Q: Which surface of the target does this binder cover?

A: The target is a bacterial mobile element protein, and the 76-residue minibinder covers an exposed strand edge, the start of a nearby helix and adjoining loops. All structures and rankings here come from computed predictions of the interface, with nothing measured.

Q: The target sequence is: MITLGAQTQVYLAAGATDMRKQIDGLAALVVDVLEADPFSSQVFVFCNRARDKLKILVWQHNGFWLWYRRLERERFWWPMSASEGPVKLSAREFQWLLDGLDPTRVQAHQRADFDLI

The starting binder is: MISKRKIVTVDNLKEADKELSKLMEEAEEEVKEAKKEKSKSKRYYIPKDLTFGYFLKDNGGKITVIIDYEYEEIDN

Structure prediction before any mutation:
């Protein structure tokens, strides 16, 4: 299982990505579509149209690592469009996405319950 | 939980991508075969996660691809 540092920024490629692409193809999308540096050690994430397959691309030292996850049931929450640039998540928010949650709603519900007590 | 590791050496990034695509197709086929076995057992295992990487440069001009499979246990 991939482990991310608390300071890691995660960039989602909004919309569907062709999961036949591997490391070279995904690095090209980082440059051409996200207009970002694939060698920046930031985490770049891609999802297919069915939202049951997810790929994570990261540069470390002298090579790329690609992590691929498929769901047998259920689908990932995924942004299908973005108004400005790539969608950014913290490492914690991305972990919630990996757990099958909507990362934009989890923290608000938790705080509301605590404040009412 | 069950995991397997596969290591492949290739000459360039294009061949690395071909090997990764081949191995991903094999993993999808293992899922199909595991589903056929589920009625024979209370538990069965299917490959779920695939973690792999390679080095852009290594001594000798070869690229080493390391692929780790993680299997999910599913109750029948």
């Amino acid at each position: 299982m991939i482990t991310l540092g608390a300071q890691t920024q995660v960039y989602l490629a909004a919309g569907a990505t062709d999961m036949r692409k591997q490391i070279d193809g995904l690095a090209a999308l980082v440059v051409d579509v996200l207009e970002a540096d694939p060698f920046s050690s930031q985490v770049f994430v891609f999802c297919n149209r069915a939202r049951d397959k997810l790929k994570i691309l990261v540069w470390q030292h002298n090579g790329f690592w690609l992590w691929y996850r498929r769901l047998e049931r259920e689908r990932f929450w995924w942004p299908m469009s973005a108004s400005e640039g790539p969608v950014k998540l913290s490492a914690r928010e991305f972990q919630w996405l990996l757990d099958g949650l909507d990362p934009t709603r989890v923290q608000a519900h938790q705080r509301a319950d605590f404040d009412l007590i | 939980m069950i995991s397997k590791r596969k290591i492949v050496t290739v000459d360039n990034l294009k061949e690395a991508d071909k090997e990764l695509s081949k191995l991903m197709e094999e993993a999808e086929e293992e899922v199909k075969e595991a589903k056929k076995e589920k009625s024979k057992s209370k538990r069965y295992y299917i490959p779920k996660d695939l973690t792999f990487g390679y080095f852009l440069k290594d001594n000798g001009g070869k690229i080493t691809v390391i692929i780790d499979y993680e299997y999910e246990e599913i109750d029948n």

How do they meet?

A: The binder's second strand runs along the target's edge, with binder L50, F52, Y54 and L56 making backbone hydrogen bonds to target Y68, L66, F64 and N62, respectively. Its first helix reaches from target Q22 and D24 across to R70 and E72.

Q: What happens with Y44K and Y54I together?

A: The mutant ranks about the same as the start and is not kept. Binder loop position 44 has no lasting target contact with either residue. On the strand, Y54 pairs with target F64 whereas I54 pairs with L66, suggesting a two-residue slide that brings no net gain here.

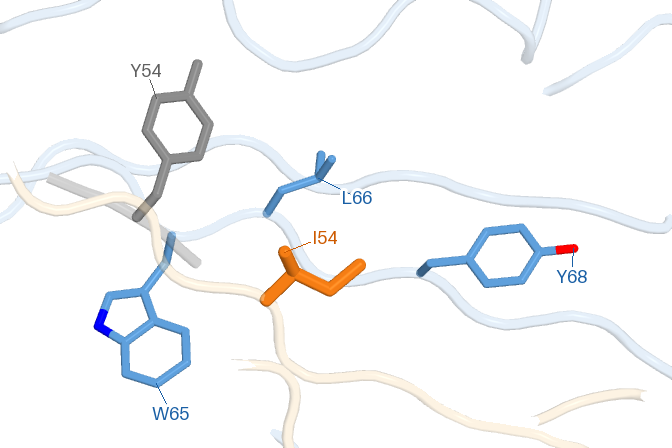
Y54I near target W65, L66 and Y68, with the old binder overlaid on the new pose, the old side chain gray, the new one orange and target residues blue. In every panel, a dashed line is a polar contact in that particular model; the description keeps to bonds found in a majority of the models.

Q: What about T51L?

A: The ranking is essentially unchanged. Binder T51 only grazes target L66 and W67, and the leucine mutant cannot be placed reliably, so its contacts are unknown. Threonine stays.

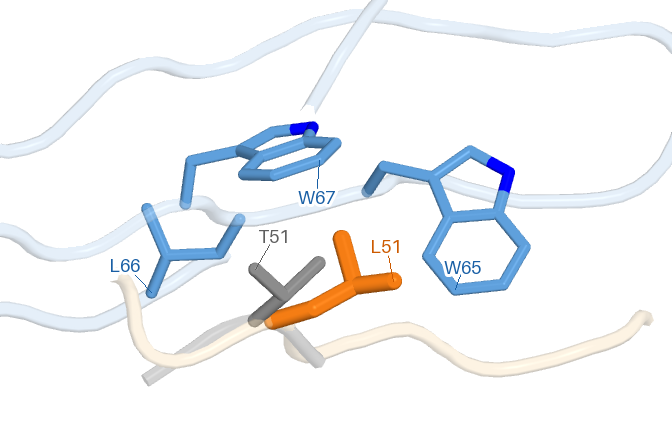
T51L beside target W65, L66 and W67.

Q: And V31T with K48R?

A: This pair also ranks level and is set aside. On the helix, T31 hydrogen-bonds to target R70, which valine only brushes. In the loop, R48 gains a backbone bond to R70 but, like lysine, puts positive charge near target R69. Binder E28 loses its hydrogen bond to target Y68, perhaps offsetting the gains.

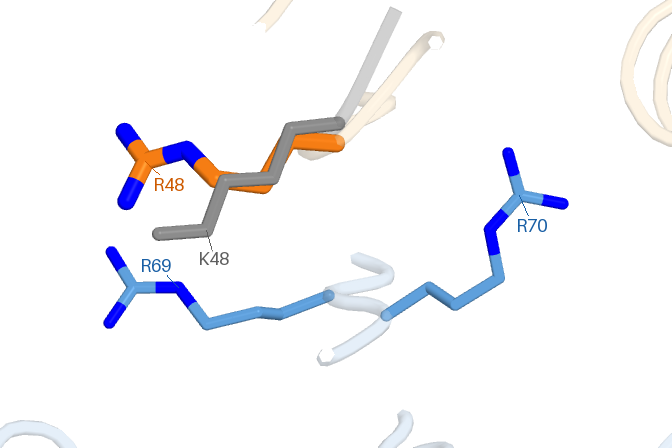
K48R near target R69 and R70.

Q: How does L56W fare?

A: It ranks neither better nor worse. Binder L56 bonds to target N62 through its backbone, and the pose with tryptophan is too uncertain to show what the large ring does. It is not carried forward.

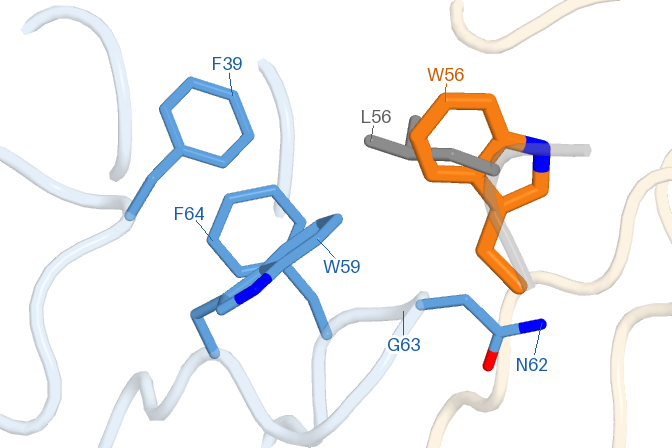
L56W among target F39, W59, N62, G63 and F64.

Q: What do V31S and F55Q do?

A: They leave the ranking about where it is, and neither is kept. The hydroxyl-bearing S31 hydrogen-bonds to target R70, as threonine does. Binder F55 skims target N62 and G63, and glutamine skims only N62. Again, a new bond from position 31 comes without a clear benefit.

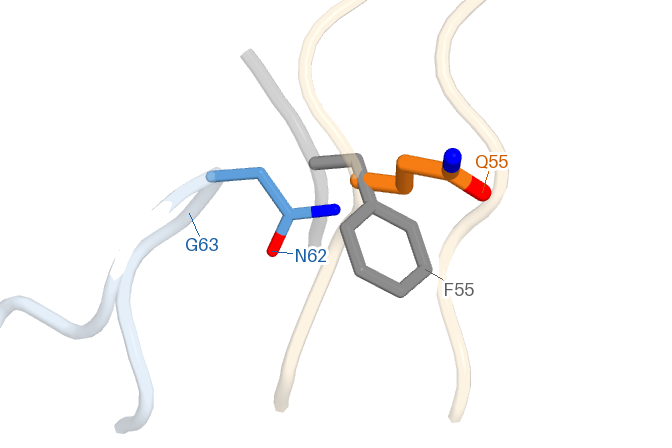
F55Q near target N62 and G63.

Q: What comes of L13A?

A: There is no real change in rank. The shorter helix side chain gives up most of its contact with target D24, while binder L20 gains contact with target I23, possibly compensating. Leucine remains.

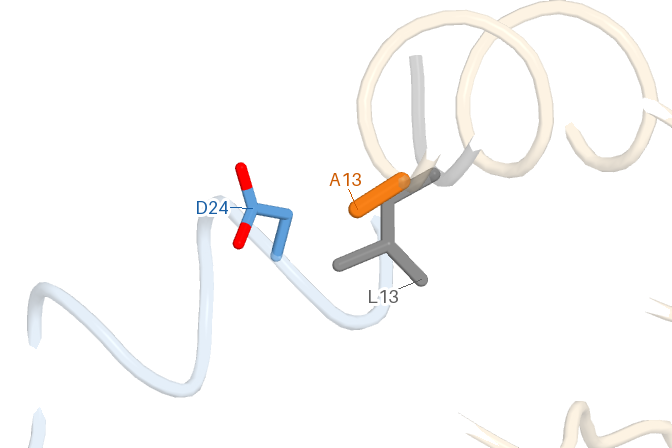
L13A beside target D24.

Q: And K35Y?

A: That mutant ranks worse. K35, on the binder helix, forms a salt bridge with target E72, which neutral tyrosine cannot replace. Losing the charge pair is a plausible cause, although the mutant's pose is unreliable.

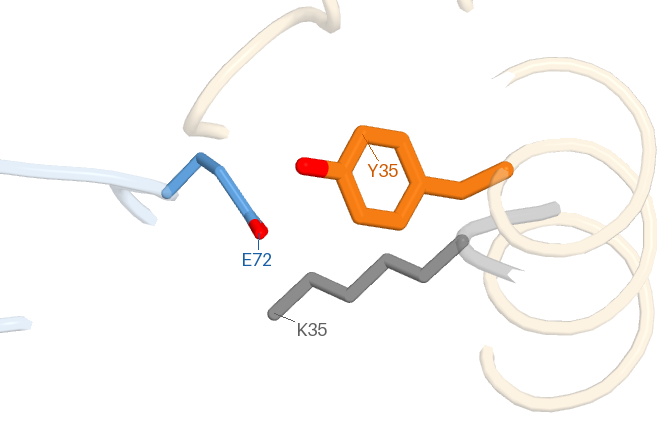
K35Y near target E72, with the mutant overlaid on the earlier design's pose.

Q: How do K32D and G53A turn out?

A: Together they rank better, giving a new best design so far. K32 has no stable target partner, whereas the negative D32 on the helix forms a salt bridge with target R70. On the strand, A53 touches target F64, W65 and L66 as lightly as glycine does, but may stiffen the backbone. Binder E28, P47 and D49 also gain contacts. This mutant alone cannot divide the credit.

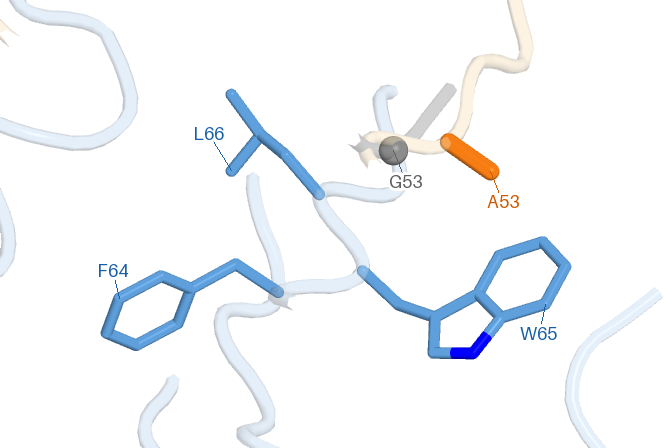
G53A beside target F64, W65 and L66.

Q: What about T51W plus F55L?

A: The mutant ranks on a par with the best design so far and is not kept. T51 rests against target W67, and tryptophan extends that contact to target I56, R69 and L98. Binder L55 settles against target W65, where phenylalanine only brushes N62, G63 and F64. The contacts do not explain why this extra packing earns nothing.

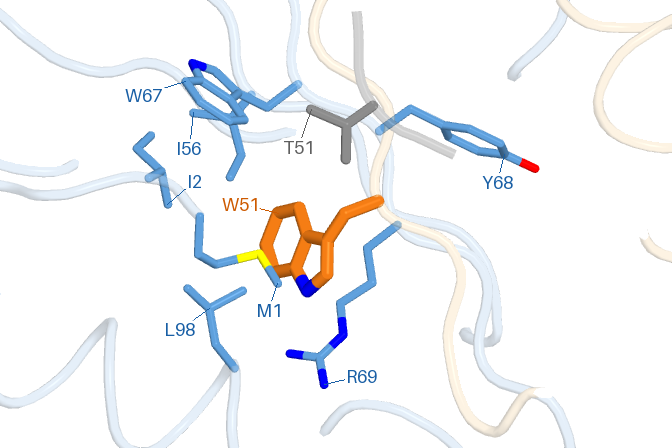
T51W among target residues including I56, W67, R69 and L98.

Q: What does Y54I do by itself on this design?

A: It ranks far better and is carried forward. Y54 here only skims target F64 and W65, while I54 lies against L66 and hydrogen-bonds to its backbone. Binder L50 now pairs with target R70, and D49 reaches target L71 and the backbone of E72. The strand thus sits two residues along from its starting register.

Isoleucine's branched, nonpolar side chain favors strands and plausibly suits the neighboring leucine. Since the same edit gives no gain alongside Y44K on the starting design, its value seems to depend on the surrounding sequence.

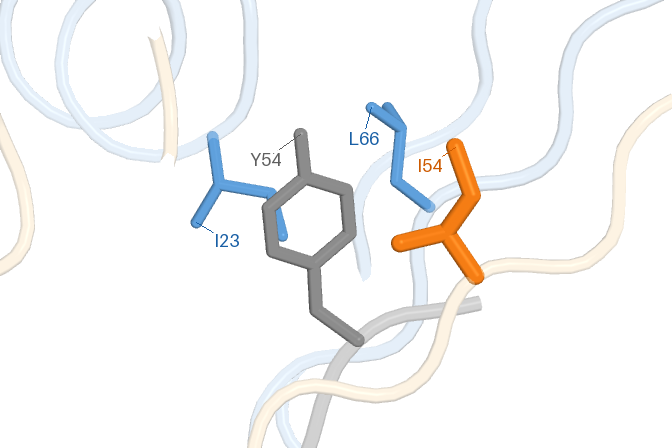
Y54I near target I23 and L66, with the old binder overlaid on the new pose.

Q: And S21N with M24Q?

A: The pair ranks worse than the best design so far. Both sit on the binder helix. N21 keeps serine's hydrogen bond to target Q22 and adds one to the R20 backbone. Q24 keeps methionine's contact with target Y68 and bonds to target Q22, K55 and the M19 backbone. However, binder D49 loses target L71 and E72, and L50 loses its pairing with R70, which may outweigh those additions.

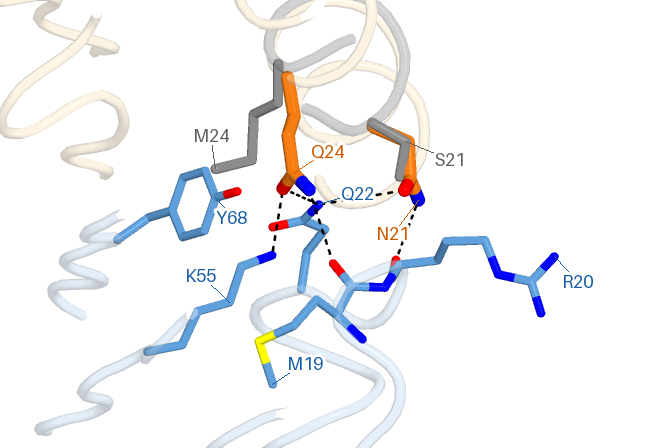
S21N and M24Q near target M19, R20, Q22, K55 and Y68.

Q: What happens with D17L and I54F?

A: They rank far worse. Binder D17 hydrogen-bonds to the backbone of target I23, D24 and G25. An aspartate suits the exposed amides at the start of a helix, and leucine's side chain cannot accept such bonds. Phenylalanine also puts a ring where binder I54 fits against target L66. With no trustworthy pose for the mutant, either edit could be responsible.

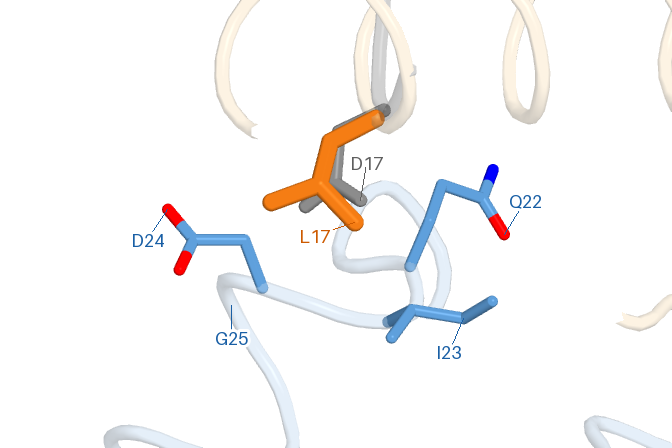
D17L near target Q22, I23, D24 and G25, with the mutant overlaid on the earlier design's pose.

Q: How does K57P do?

A: Its rank is far worse. Binder K57 only grazes target N62, and proline has no persistent contact. The strand, though, returns to its starting register, with binder L50 opposite target Y68 and F52 opposite L66, and D49 loses target L71 and E72. Proline lacks a backbone amide hydrogen and restricts the chain's shape, so it probably disturbs the strand.

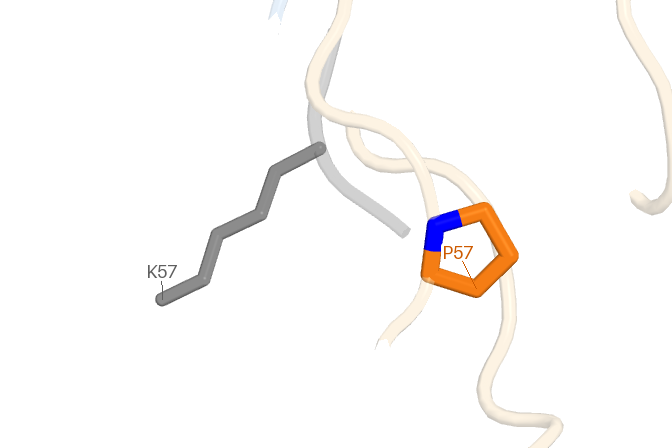
K57P, with the old binder overlaid on the new pose and no target residue close enough to draw.

Q: What about A53G?

A: Restoring glycine ranks far worse. Alanine lightly touches target W65, L66 and W67, and glycine still grazes the last two. Elsewhere, binder D49 loses its bond to the target E72 backbone, T51 leaves R69, and F55 leaves G63. Alanine therefore matters in this design, probably because glycine makes the strand too flexible.

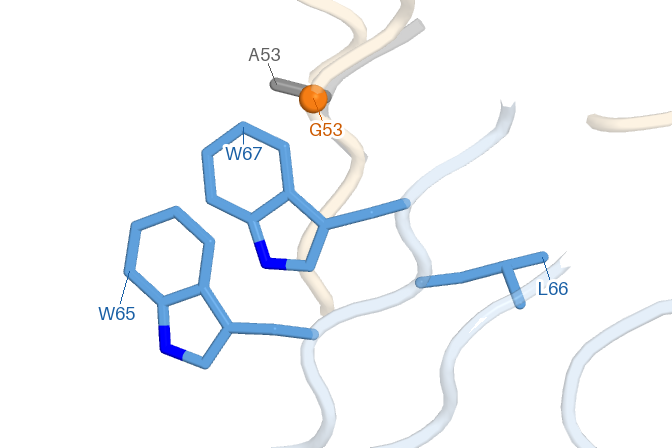
A53G beside target W65, L66 and W67.

Q: And I46W?

A: This mutant ranks worse. Either loop residue lies against target R73, so the larger ring finds no new partner. Binder M24 and K57 gain contacts, but D49 loses its bond to target E72 and T51 loses target R69. The bulk may displace the loop leading into the strand.

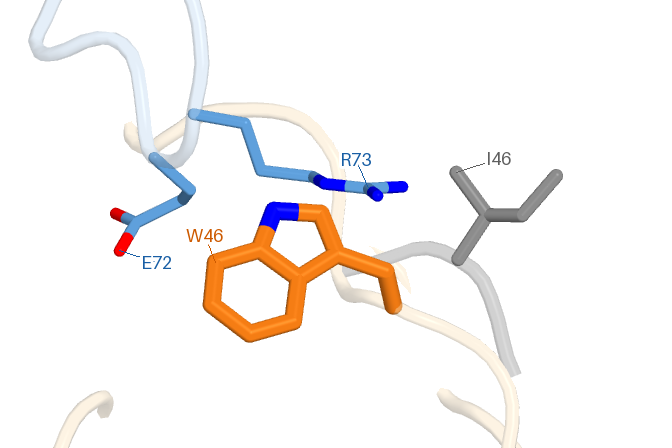
I46W near target E72 and R73.

Q: What does D49Q change?

A: It ranks worse too. In the binder loop, D49 forms a salt bridge with target R69, touches L71 and bonds to the E72 backbone. Glutamine keeps L71 contact and hydrogen-bonds to R69, but loses the charge pairing and the E72 bond. A short acidic side chain appears to fit better.

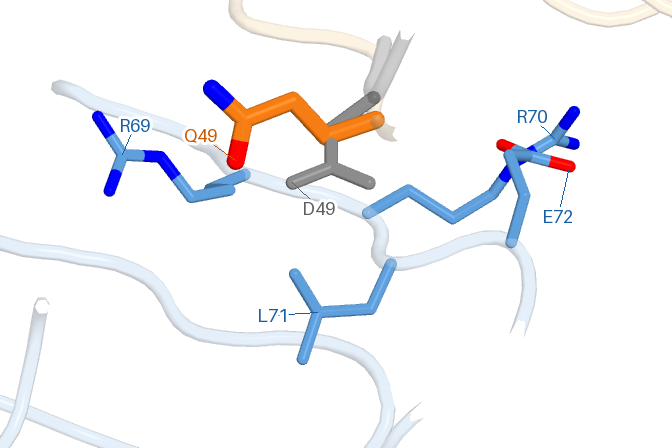
D49Q among target R69, R70, L71 and E72.

Q: How about L13A with F52Y?

A: The combination ranks far worse. Binder A13 still contacts target D24, as leucine does. Y52 stays against target Y68 but lacks phenylalanine's backbone bond to it, and binder D49 and L50 lose contacts along target R70 to E72. The added hydroxyl is a suspect, since L13A alone is tolerated in the starting design, but that may not hold in this register.

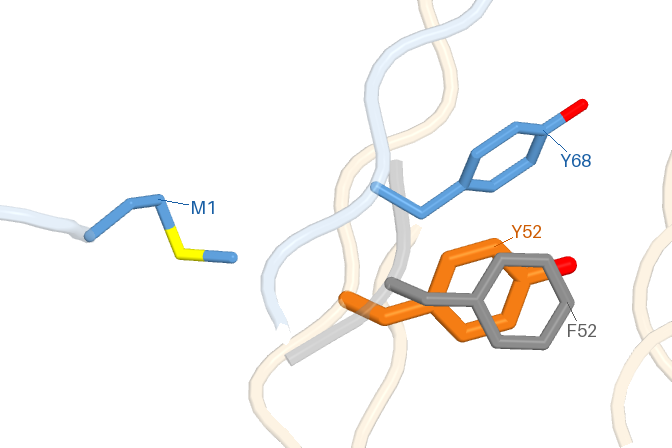
F52Y near target M1 and Y68.

Q: What do M24Q and L56A give?

A: This mutant ranks better, and both edits are kept. Binder Q24 retains contact with target Y68, while its amide makes bonds that methionine does not, to target Q22, K55 and the M19 backbone. A56 keeps the backbone pairing with target F64 but gives up leucine's contact with I23. Binder L13 now reaches both I23 and F64, perhaps using the freed space.

Q24 makes the same bonds in the worse-ranking mutant with S21N, so those bonds alone do not decide the outcome, and neither edit can take sole credit.

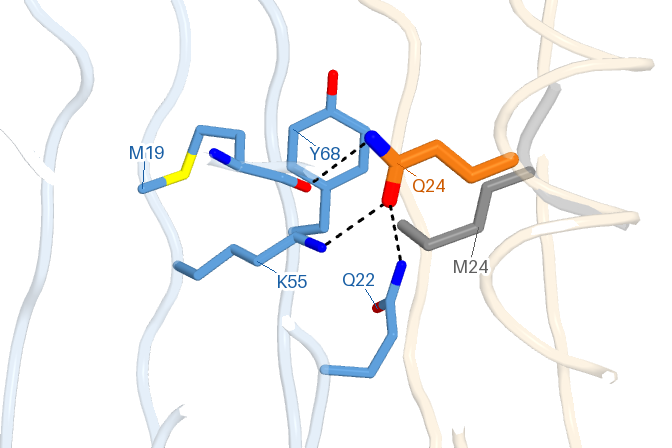
M24Q among target M19, Q22, K55 and Y68.

Q: And L20G with I54A?

A: They rank far worse than the best design so far. On the helix, L20 covers target Q22 and I23, whereas glycine only brushes Q22 and tends to weaken helices. On the strand, A54 keeps the backbone bond to target L66 but loses isoleucine's side-chain contact. Lost nonpolar packing is the likely cause, though the two effects cannot be separated.

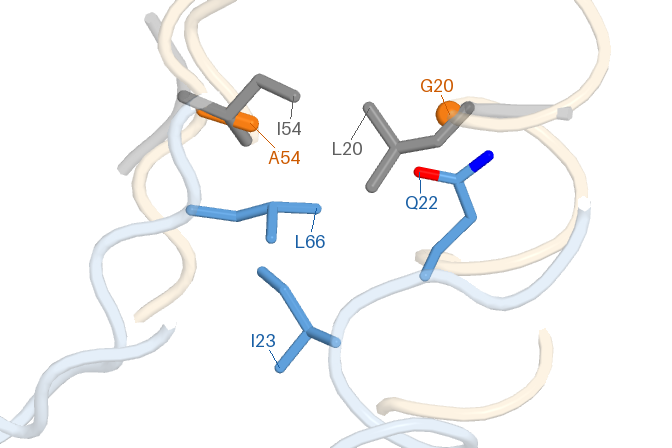
I54A and L20G near target Q22, I23 and L66.

Q: Which design is best overall?

A: The one carrying M24Q, K32D, G53A, Y54I and L56A. It ranks far better than the start, and its interface is predicted with confidence.

Its sequence is: MISKRKIVTVDNLKEADKELSKLQEEAEEEVDEAKKEKSKSKRYYIPKDLTFAIFAKDNGGKITVIIDYEYEEIDN

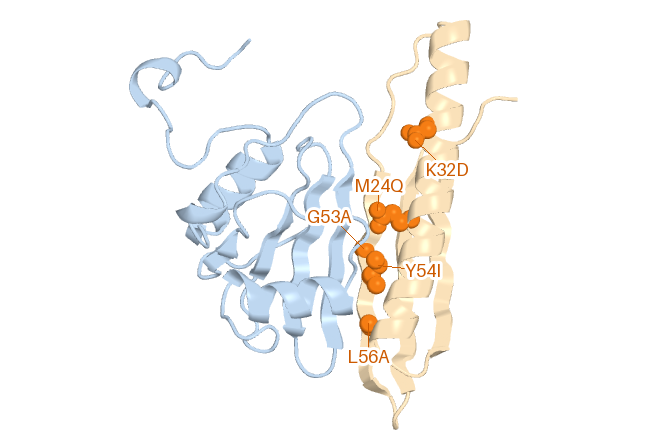
The final complex, with the target pale blue, the binder pale orange and side chains that differ from the start as orange spheres.

Q: What does this target want from a binder?

A: The predictions favor a strand pairing binder positions 50, 52, 54, 56 and 58 with target R70, Y68, L66, F64 and N62. The preferred strand has phenylalanine at 52, alanine at 53 and a branched, nonpolar isoleucine at 54, with small alanine at 56 accompanying glutamine at 24.

On the helix, the favored arrangement has leucines at 13 and 20 against target I23, aspartate at 17 capping the target helix, and polar S21 and Q24 around target Q22. Opposite charges complete it: binder E28 with target K53, D32 with R70, K35 with E72 and loop residue D49 with R69.

The predictions argue against glycine at 53, proline at 57, tryptophan at 46, removing the charge at 35 or 49, and shrinking 20 and 54 together. Extra contacts tend not to help when they cost the strand and its preceding loop their hold on target R70 through E72.